The target is a bacterial nucleotidyltransferase.

Target sequence: MAALGRALALPEDDITRDASIQRFEFSMELAWKVSKRWLGTDTSAPKQVIREMGQAGLISDVVLWLEAIDQRNLSSHTYNEDLAREVYAFASGFLPELQSLLDRVQQP

Starting nanobody, numbered sequentially along the chain: QVQLQESGGGLVQAGGSLRLSCAASGGTSDIRTMGWFRQAPGKEREFVAASFIRLRYTYYADSVRGRFTISRDNAKNTVYLEMNSLKPEDTAVYYCAAAETYAAGRRFLRNAEFWGQGTQVTVSS

In silico complex, binder last:
Amino acid sequence: MAALGRALALPEDDITRDASIQRFEFSMELAWKVSKRWLGTDTSAPKQVIREMGQAGLISDVVLWLEAIDQRNLSSHTYNEDLAREVYAFASGFLPELQSLLDRVQQP
Amino acid sequence: QVQLQESGGGLVQAGGSLRLSCAASGGTSDIRTMGWFRQAPGKEREFVAASFIRLRYTYYADSVRGRFTISRDNAKNTVYLEMNSLKPEDTAVYYCAAAETYAAGRRFLRNAEFWGQGTQVTVSS
Repeated sequence: MAALGRALALPEDDITRDASIQRFEFSMELAWKVSKRWLGTDTSAPKQVIREMGQAGLISDVVLWLEAIDQRNLSSHTYNEDLAREVYAFASGFLPELQSLLDRVQQP
Repeated sequence: QVQLQESGGGLVQAGGSLRLSCAASGGTSDIRTMGWFRQAPGKEREFVAASFIRLRYTYYADSVRGRFTISRDNAKNTVYLEMNSLKPEDTAVYYCAAAETYAAGRRFLRNAEFWGQGTQVTVSS
């Protein structure tokens, strides 16, 4: 989370955008892994895990998190600059949601 | 059903400024993205700017980045487009649009479900 925040704080250019997109991908994979462990679910389908997270109260906006999965999938095809800018914009706005989830699943 | 009402268009000289408003009404709780498109005569409708209602980030087309600013007033369900340093090529009908998904650019065009009637912006040289 902190690494994604630091990347997004840098001025946007090709290099900082690519770094931010990569860190978004890692942060999404971490959020997925930690949430599966917290839920105790064996499902491997990302969107199904998101729906279970909503049912369990870990997240309040399932539509946002379903879009986050789509954005992460787009990030592997960011050779298109418009797509890269779109993923970057989403990641920047999504950072607080990722932090909020991390805070909830790391409660003592 | 969501309805969008634009206002603020008009005639302005190059280098000038305008502020567009788009008020949303009617069942707006599921809206996630609001934004602006524009269409000049004989051209395809193009994306201008988008704001996510529940996120703090905005996204702009390259042609307007640094000159236009999108903002919103959630209490009034209203999005604004502040247009500065206007150029004759900015002349178009500007449409407010809304979607129940988080999307920008071409994805917003495909996902936009609600559209206003449009407001004319004319920038004279």

All structures and outcomes here are computed predictions, and none has been confirmed by experiment.

## Variant 1: R32L, L55Q, Y57M

If we introduce R32L, L55Q and Y57M, what we expect to see is looser binding than in the starting design, which remains the running best. Originally, binder R32 rests on target V63, L55 on target L64 and G93, and Y57 on target A89 and S92. The variant cannot be placed reliably. Polar glutamine may suit that greasy surface poorly, but no mutation is isolated.

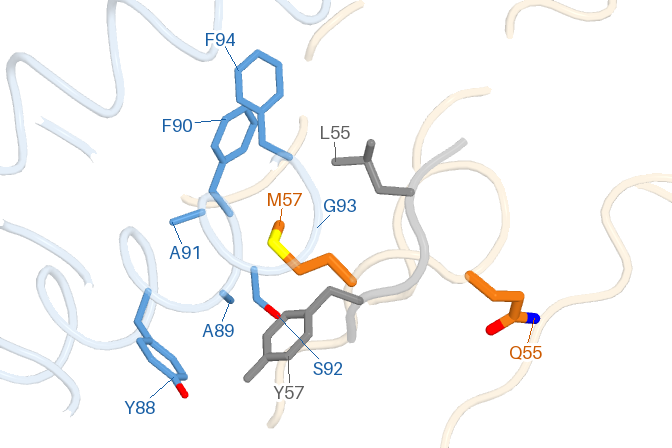
L55Q and Y57M laid onto the earlier pose near target A89, S92 and G93, with old side chains gray, new ones orange and target residues blue. Dashes in these pictures mark polar contacts in a single prediction; the description keeps to bonds found in a majority of the models.

## Variant 2: L55A, Y102D, R107K

The L55A, Y102D, R107K variant will presumably show weaker predicted binding than the running best, and is dropped. Binder Y102 originally lies against target L64, E67 and F90, while R107 forms salt bridges with target E67 and E86. No dependable pose emerges. Plausibly, alanine and aspartate strip hydrophobic cover from target L64, and aspartate also brings negative charge toward E67.

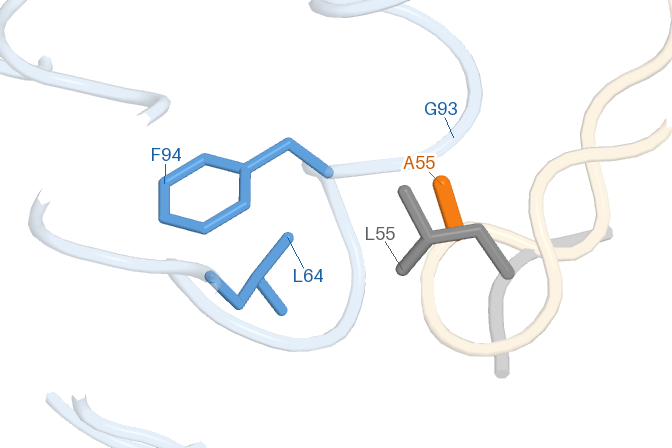
L55A laid onto the earlier pose beside target L64, G93 and F94.

## Variant 3: Y57S, N111S

Against the target, the Y57S, N111S form is predicted to perform better than the running best, and replaces it. In CDR2, a ring lying over target A89 and S92 gives way to a serine that hydrogen-bonds to the A89 backbone. Binder A104 gains contact with target E86 as R107 loses its packing there. Position 111 makes no lasting contact either way, so a closer fit at 57 is the likelier cause, though it is not tested alone.

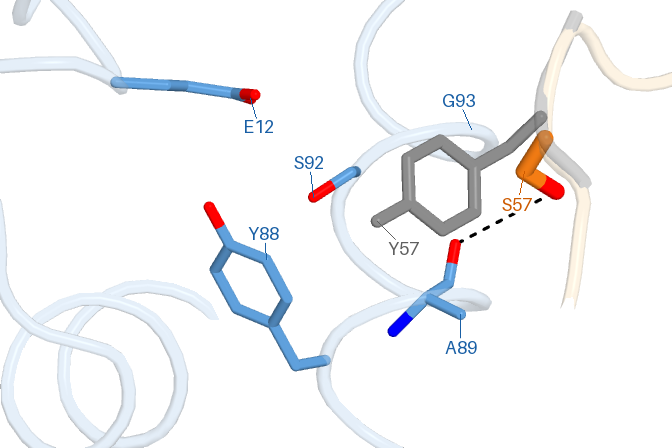
Y57S with target Y88, A89, S92 and G93.

## Variant 4: L55I

The L55I variant's modelled engagement with the target likely intensifies, and it becomes the running best. Both side chains touch target L64, F90 and G93, while binder A104 loses contact with target E86 and R107 with target L74. These contacts do not explain the gain. Isoleucine branches nearer the backbone and may simply fit this hydrophobic patch better.

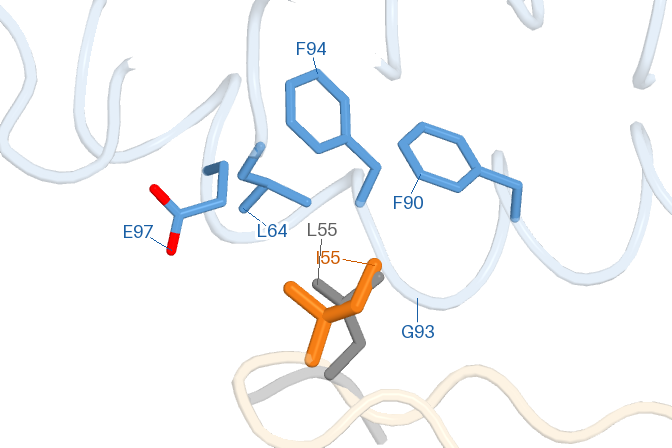
L55I with target L64, F90, G93 and F94.

## Variant 5: Y102M

Relative to the running best, Y102M seems in the prediction to strongly disfavor complex formation. The CDR3 tyrosine now hydrogen-bonds to target D61 and lies against V63, L64 and E67. Methionine keeps L64 and E67 and reaches F90, but gives up D61 and V63, and binder R32 loses a salt bridge to D61. New hydrogen bonds from binder S57 and A104 do not compensate. Both ring and hydroxyl may matter, and Y102 stays.

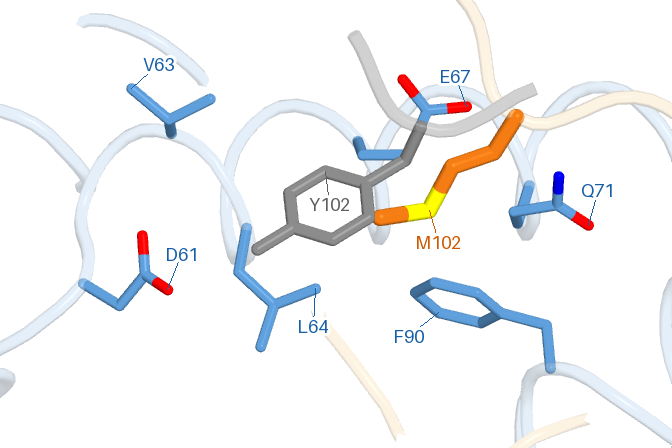
Y102M with target D61, V63, L64, E67 and F90.

## Variant 6: T58A, R107E

Carrying T58A and R107E, the binder is about unchanged in predicted binding, and the running best stands. Position 58 loses a faint contact with target A89. The charge reversal at 107 removes the salt bridges to target E67 and E86, and the nanobody docks differently, with E107 pairing with target R85 near the like-charged D82. The tie therefore does not show that glutamate is tolerated in the original pose.

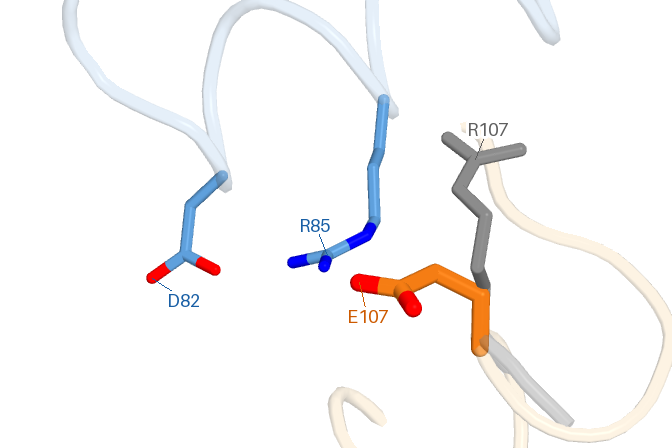
R107E near target D82 and R85, with the old binder laid onto the new pose.

## Variant 7: I55V

If we introduce I55V, what we expect to see is looser binding, so isoleucine stays. Valine still reaches target L64, F90 and G93, but the pose shifts: binder R32 trades its salt bridge with target D61 for one with E67, and binder Y59 leaves target E86. Valine keeps the branching but is a carbon shorter, suggesting that the patch needs filling as well.

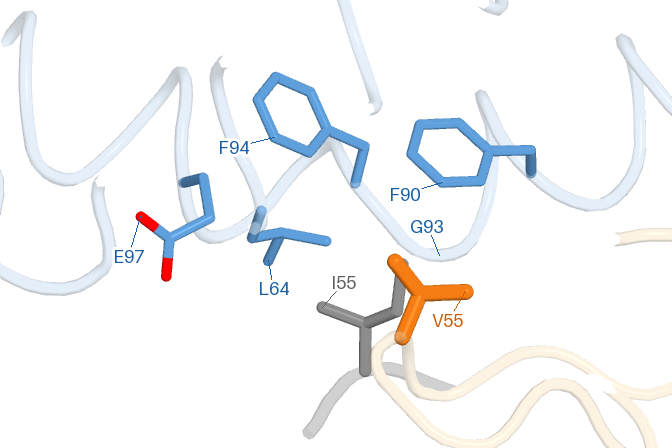
I55V with target L64, F90, G93 and F94.

## Variant 8: R56T, R107H

The R56T, R107H variant is expected to show much weaker binding than the running best. Binder R56 only grazes target G93, whereas R107 bridges target E67 and E86. The variant has no trustworthy pose and is discarded. Histidine, shorter and mostly neutral, is a poor stand-in between acidic residues, which makes it the likelier culprit.

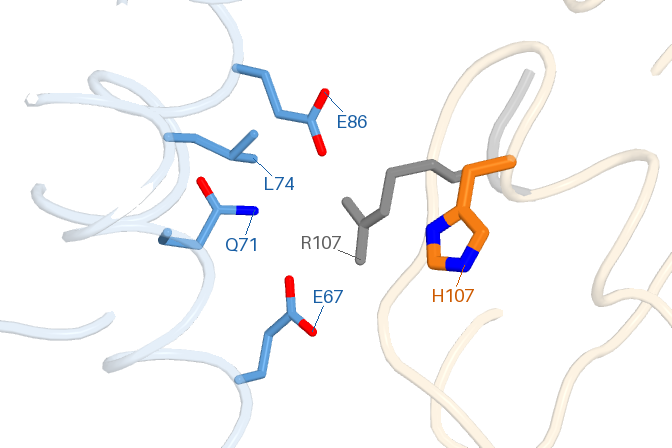
R107H laid onto the earlier pose near target E67 and E86.

## Variant 9: I55R, Y59W

Against the target, the I55R, Y59W form is predicted to perform far worse than the running best, and neither mutation is kept. Binder I55 covers target L64, F90 and G93, and Y59 leans on target E86 and A89. With the new contacts uncertain, either a charge on the hydrophobic patch or the bulk of tryptophan could be responsible.

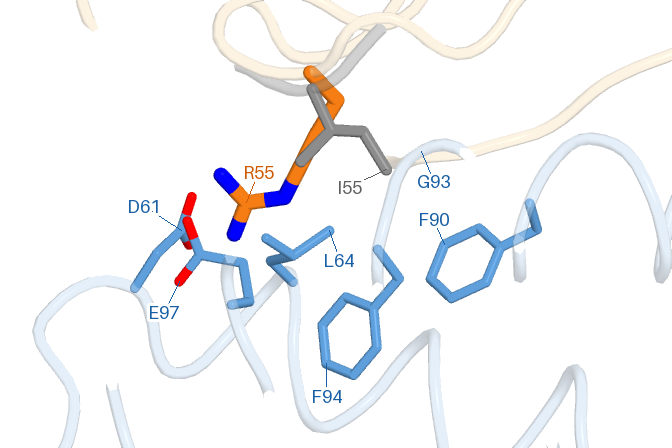
I55R laid onto the earlier pose near target L64, F90 and G93.

## Variant 10: Y102F

The Y102F variant's computed engagement with the target likely fades, and tyrosine is retained. Removing only the hydroxyl costs the hydrogen bond to target D61. The ring keeps target L64 and E67 but exchanges V63 for F90, and binder R32 moves from D61 to E67. The hydroxyl appears to anchor the ring. The loss is smaller than with methionine, suggesting that the ring itself also helps.

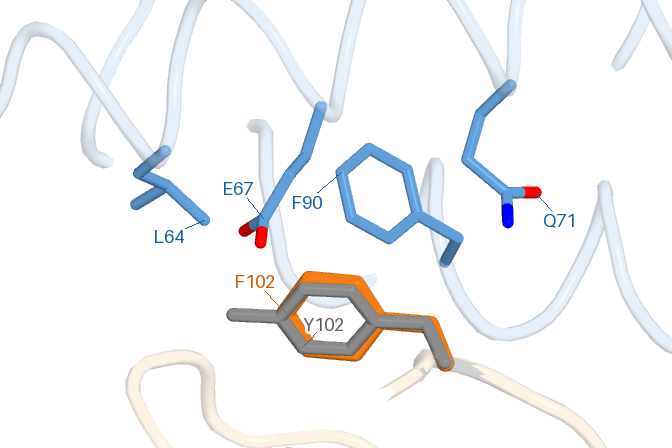
Y102F near target L64, E67 and F90, with the old binder laid onto the new pose.

## Variant 11: R56N, A112V

Relative to the running best, R56N with A112V is predicted to favor complex formation, and both are carried forward. Binder N56 brushes target G93 just as arginine does, and position 112 has no stable contact before or after. The contacts offer no explanation, although an indirect effect on loop shape is possible.

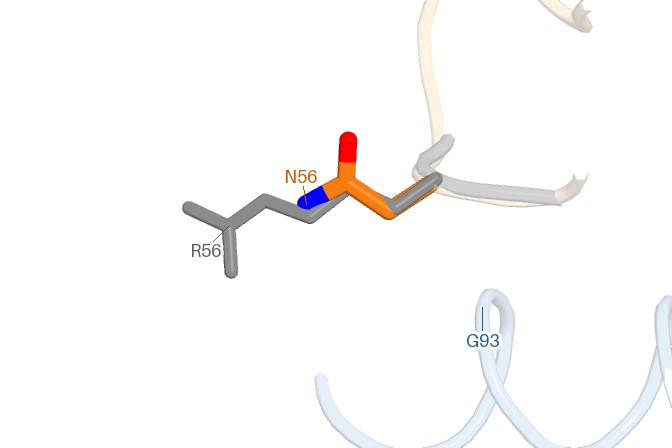
R56N beside target G93.

## Variant 12: T58F, T101S, R107K

Carrying T58F, T101S and R107K, the binder is improved in predicted binding and becomes the running best. Position 58 still only skims target A89, and 101 stays out of steady contact. Lysine at 107 keeps the salt bridge to target E67 but not E86, which pairs with binder R106 in this design. Binder I55 loses contact with target F90. Nothing here clearly accounts for the gain, but R107K evidently can be accommodated, despite its presence in variant 2.

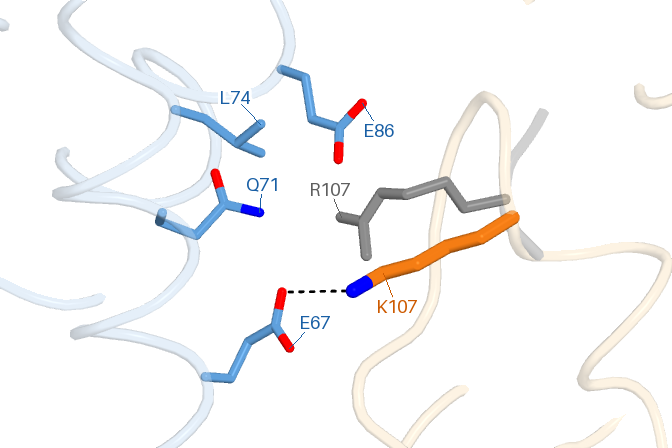
R107K with target E67 and E86.

## Variant 13: F52Y, S57E, R106G

If we introduce F52Y, S57E and R106G, what we expect to see is far looser binding, and the set is dropped. In the running best, binder F52 rests on target F90, S57 hydrogen-bonds to the backbone of target A89 and F90, and R106 pairs with target E86. The variant finds no convincing placement. Glutamate cannot donate serine's hydrogen bonds, the added hydroxyl at 52 may crowd F90, and glycine may loosen CDR3, but their shares cannot be separated.

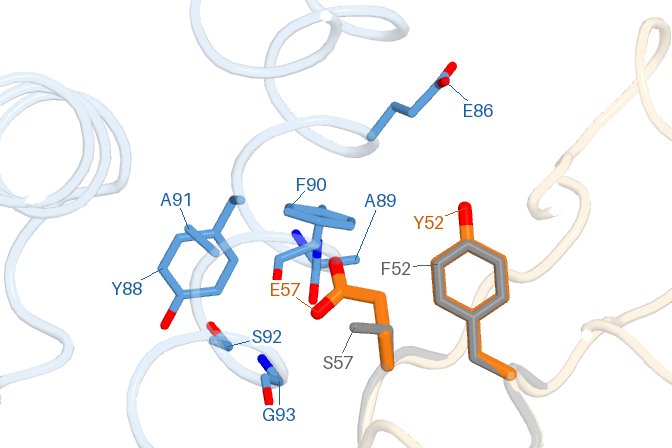
S57E and F52Y laid onto the earlier pose near target A89, F90 and G93.

## Variant 14: R32V, I55Y, A104R

The R32V, I55Y, A104R variant will presumably show much weaker computed binding than the running best, and is set aside. Beforehand, binder R32 touches target V63, I55 sits against target L64, G93 and F94, and A104 just reaches target E86. The new pose is too uncertain to read. Larger side chains at 55 and 104 may overfill the available space.

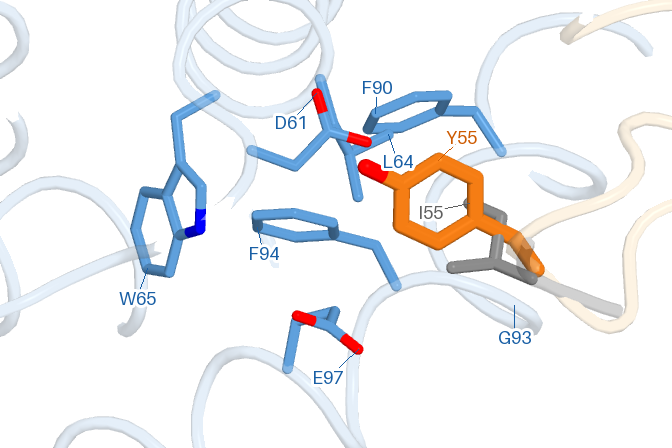
I55Y laid onto the earlier pose near target L64, G93 and F94.

## Variant 15: R54Y, R106N

Against the target, the R54Y, R106N form is predicted to perform on a par with the running best, and is not adopted. Binder R54's salt bridge to target D61 dwindles to a light touch, R106's bridge to target E86 disappears, and I55 regains target F90. Neither bridge seems essential, although the recovered packing could mask a cost.

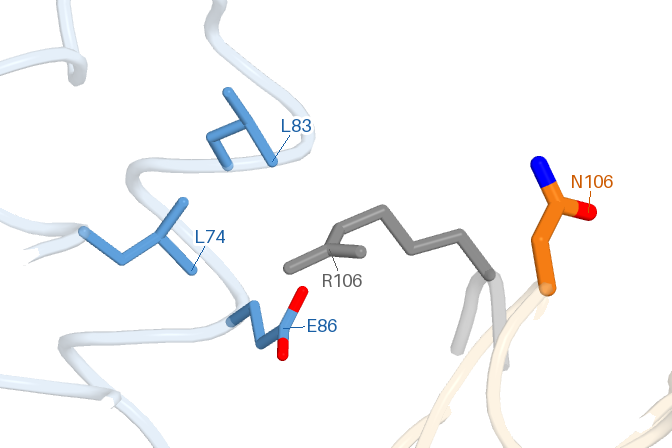
R106N with target L74, L83 and E86.

## Variant 16: Y102F, R106K, K107R

With Y102F, R106K and K107R, modelled engagement with the target likely fades sharply, so the running best stands. Binder F102 keeps target L64 and E67 but loses D61 and V63. K106 makes no lasting contact, and R107 pairs with target E86 instead of E67. A new bridge from binder R32 to D61 does not make up the difference. Since Y102F alone is unfavorable in variant 10, it probably contributes, perhaps compounded by the lost E67 bridge.

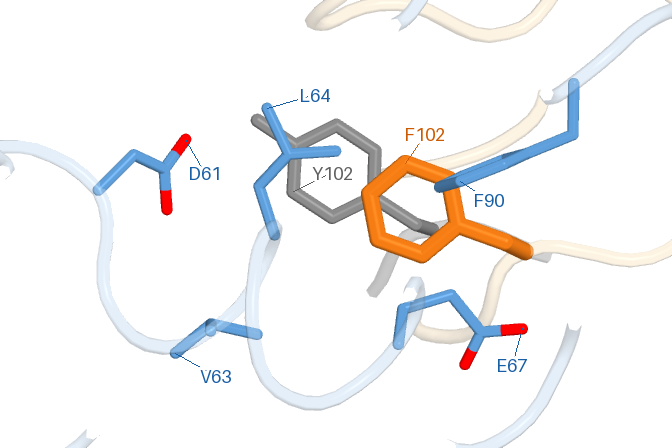
Y102F with target D61, V63, L64 and E67.

## Variant 17: R54G, A104L

Relative to the running best, R54G with A104L is predicted to strongly disfavor complex formation, and neither is kept. Glycine removes the salt bridge to target D61, while leucine adds only a glancing contact with target A89 to the faint one with E86. Variant 15 loses the same bridge without a net penalty, so added flexibility in CDR2 or bulk at 104 seems the likelier cause.

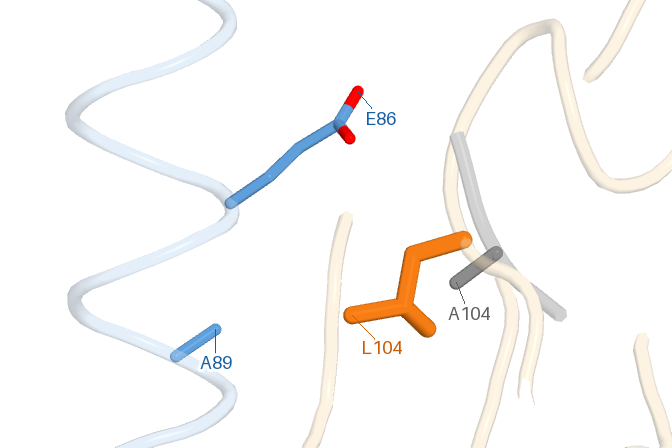
A104L with target E86 and A89.

## The resulting design

The best design overall is variant 12, carrying L55I, R56N, Y57S, T58F, T101S, R107K, N111S and A112V. Its predicted binding is far better than that of the start, with moderate confidence in the interface.

Final sequence: QVQLQESGGGLVQAGGSLRLSCAASGGTSDIRTMGWFRQAPGKEREFVAASFIRINSFYYADSVRGRFTISRDNAKNTVYLEMNSLKPEDTAVYYCAAAESYAAGRKFLRSVEFWGQGTQVTVSS

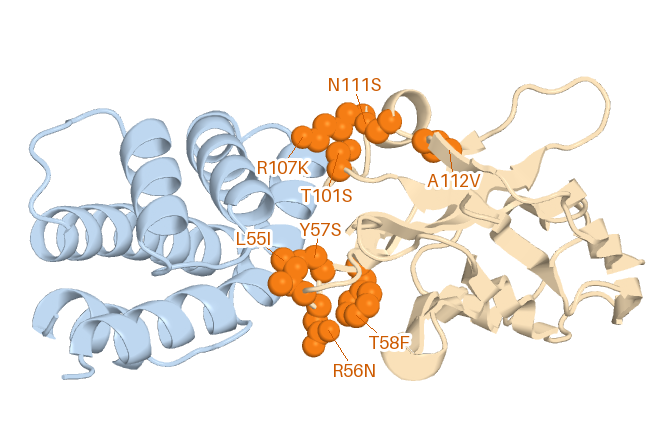
The final complex, with the target pale blue, the binder pale orange and side chains that differ from the start as orange spheres.

## What this target wants

The predictions favor hydrophobic cover over the helical patch formed by target L64, F90, G93 and F94, supplied by binder F52 and I55. At 55, isoleucine outperforms both leucine and valine. Binder 102 is best as tyrosine, with its ring against target V63, L64 and E67 and its hydroxyl bonded to D61 in a loop. These preferences at 55 and 102 rest on single mutations and are the best supported.

With less certainty, the predictions favor a small hydrogen-bond donor at binder 57 for the backbone of target A89 and F90, and a positive side chain at 107 facing target E67. Binder R32 on target V63, Y59 on E86 and A89, and D62 paired with R85 round out the interface. The salt bridges from binder R54 and R106 look more negotiable.

Avoid shortening binder 55 or removing the hydroxyl at 102. Polar or oversized residues at 55, bulk at 104, glycine at 54 or 106, glutamate at 57 and histidine at 107 also warrant caution, though each is predicted to fare poorly only alongside other mutations.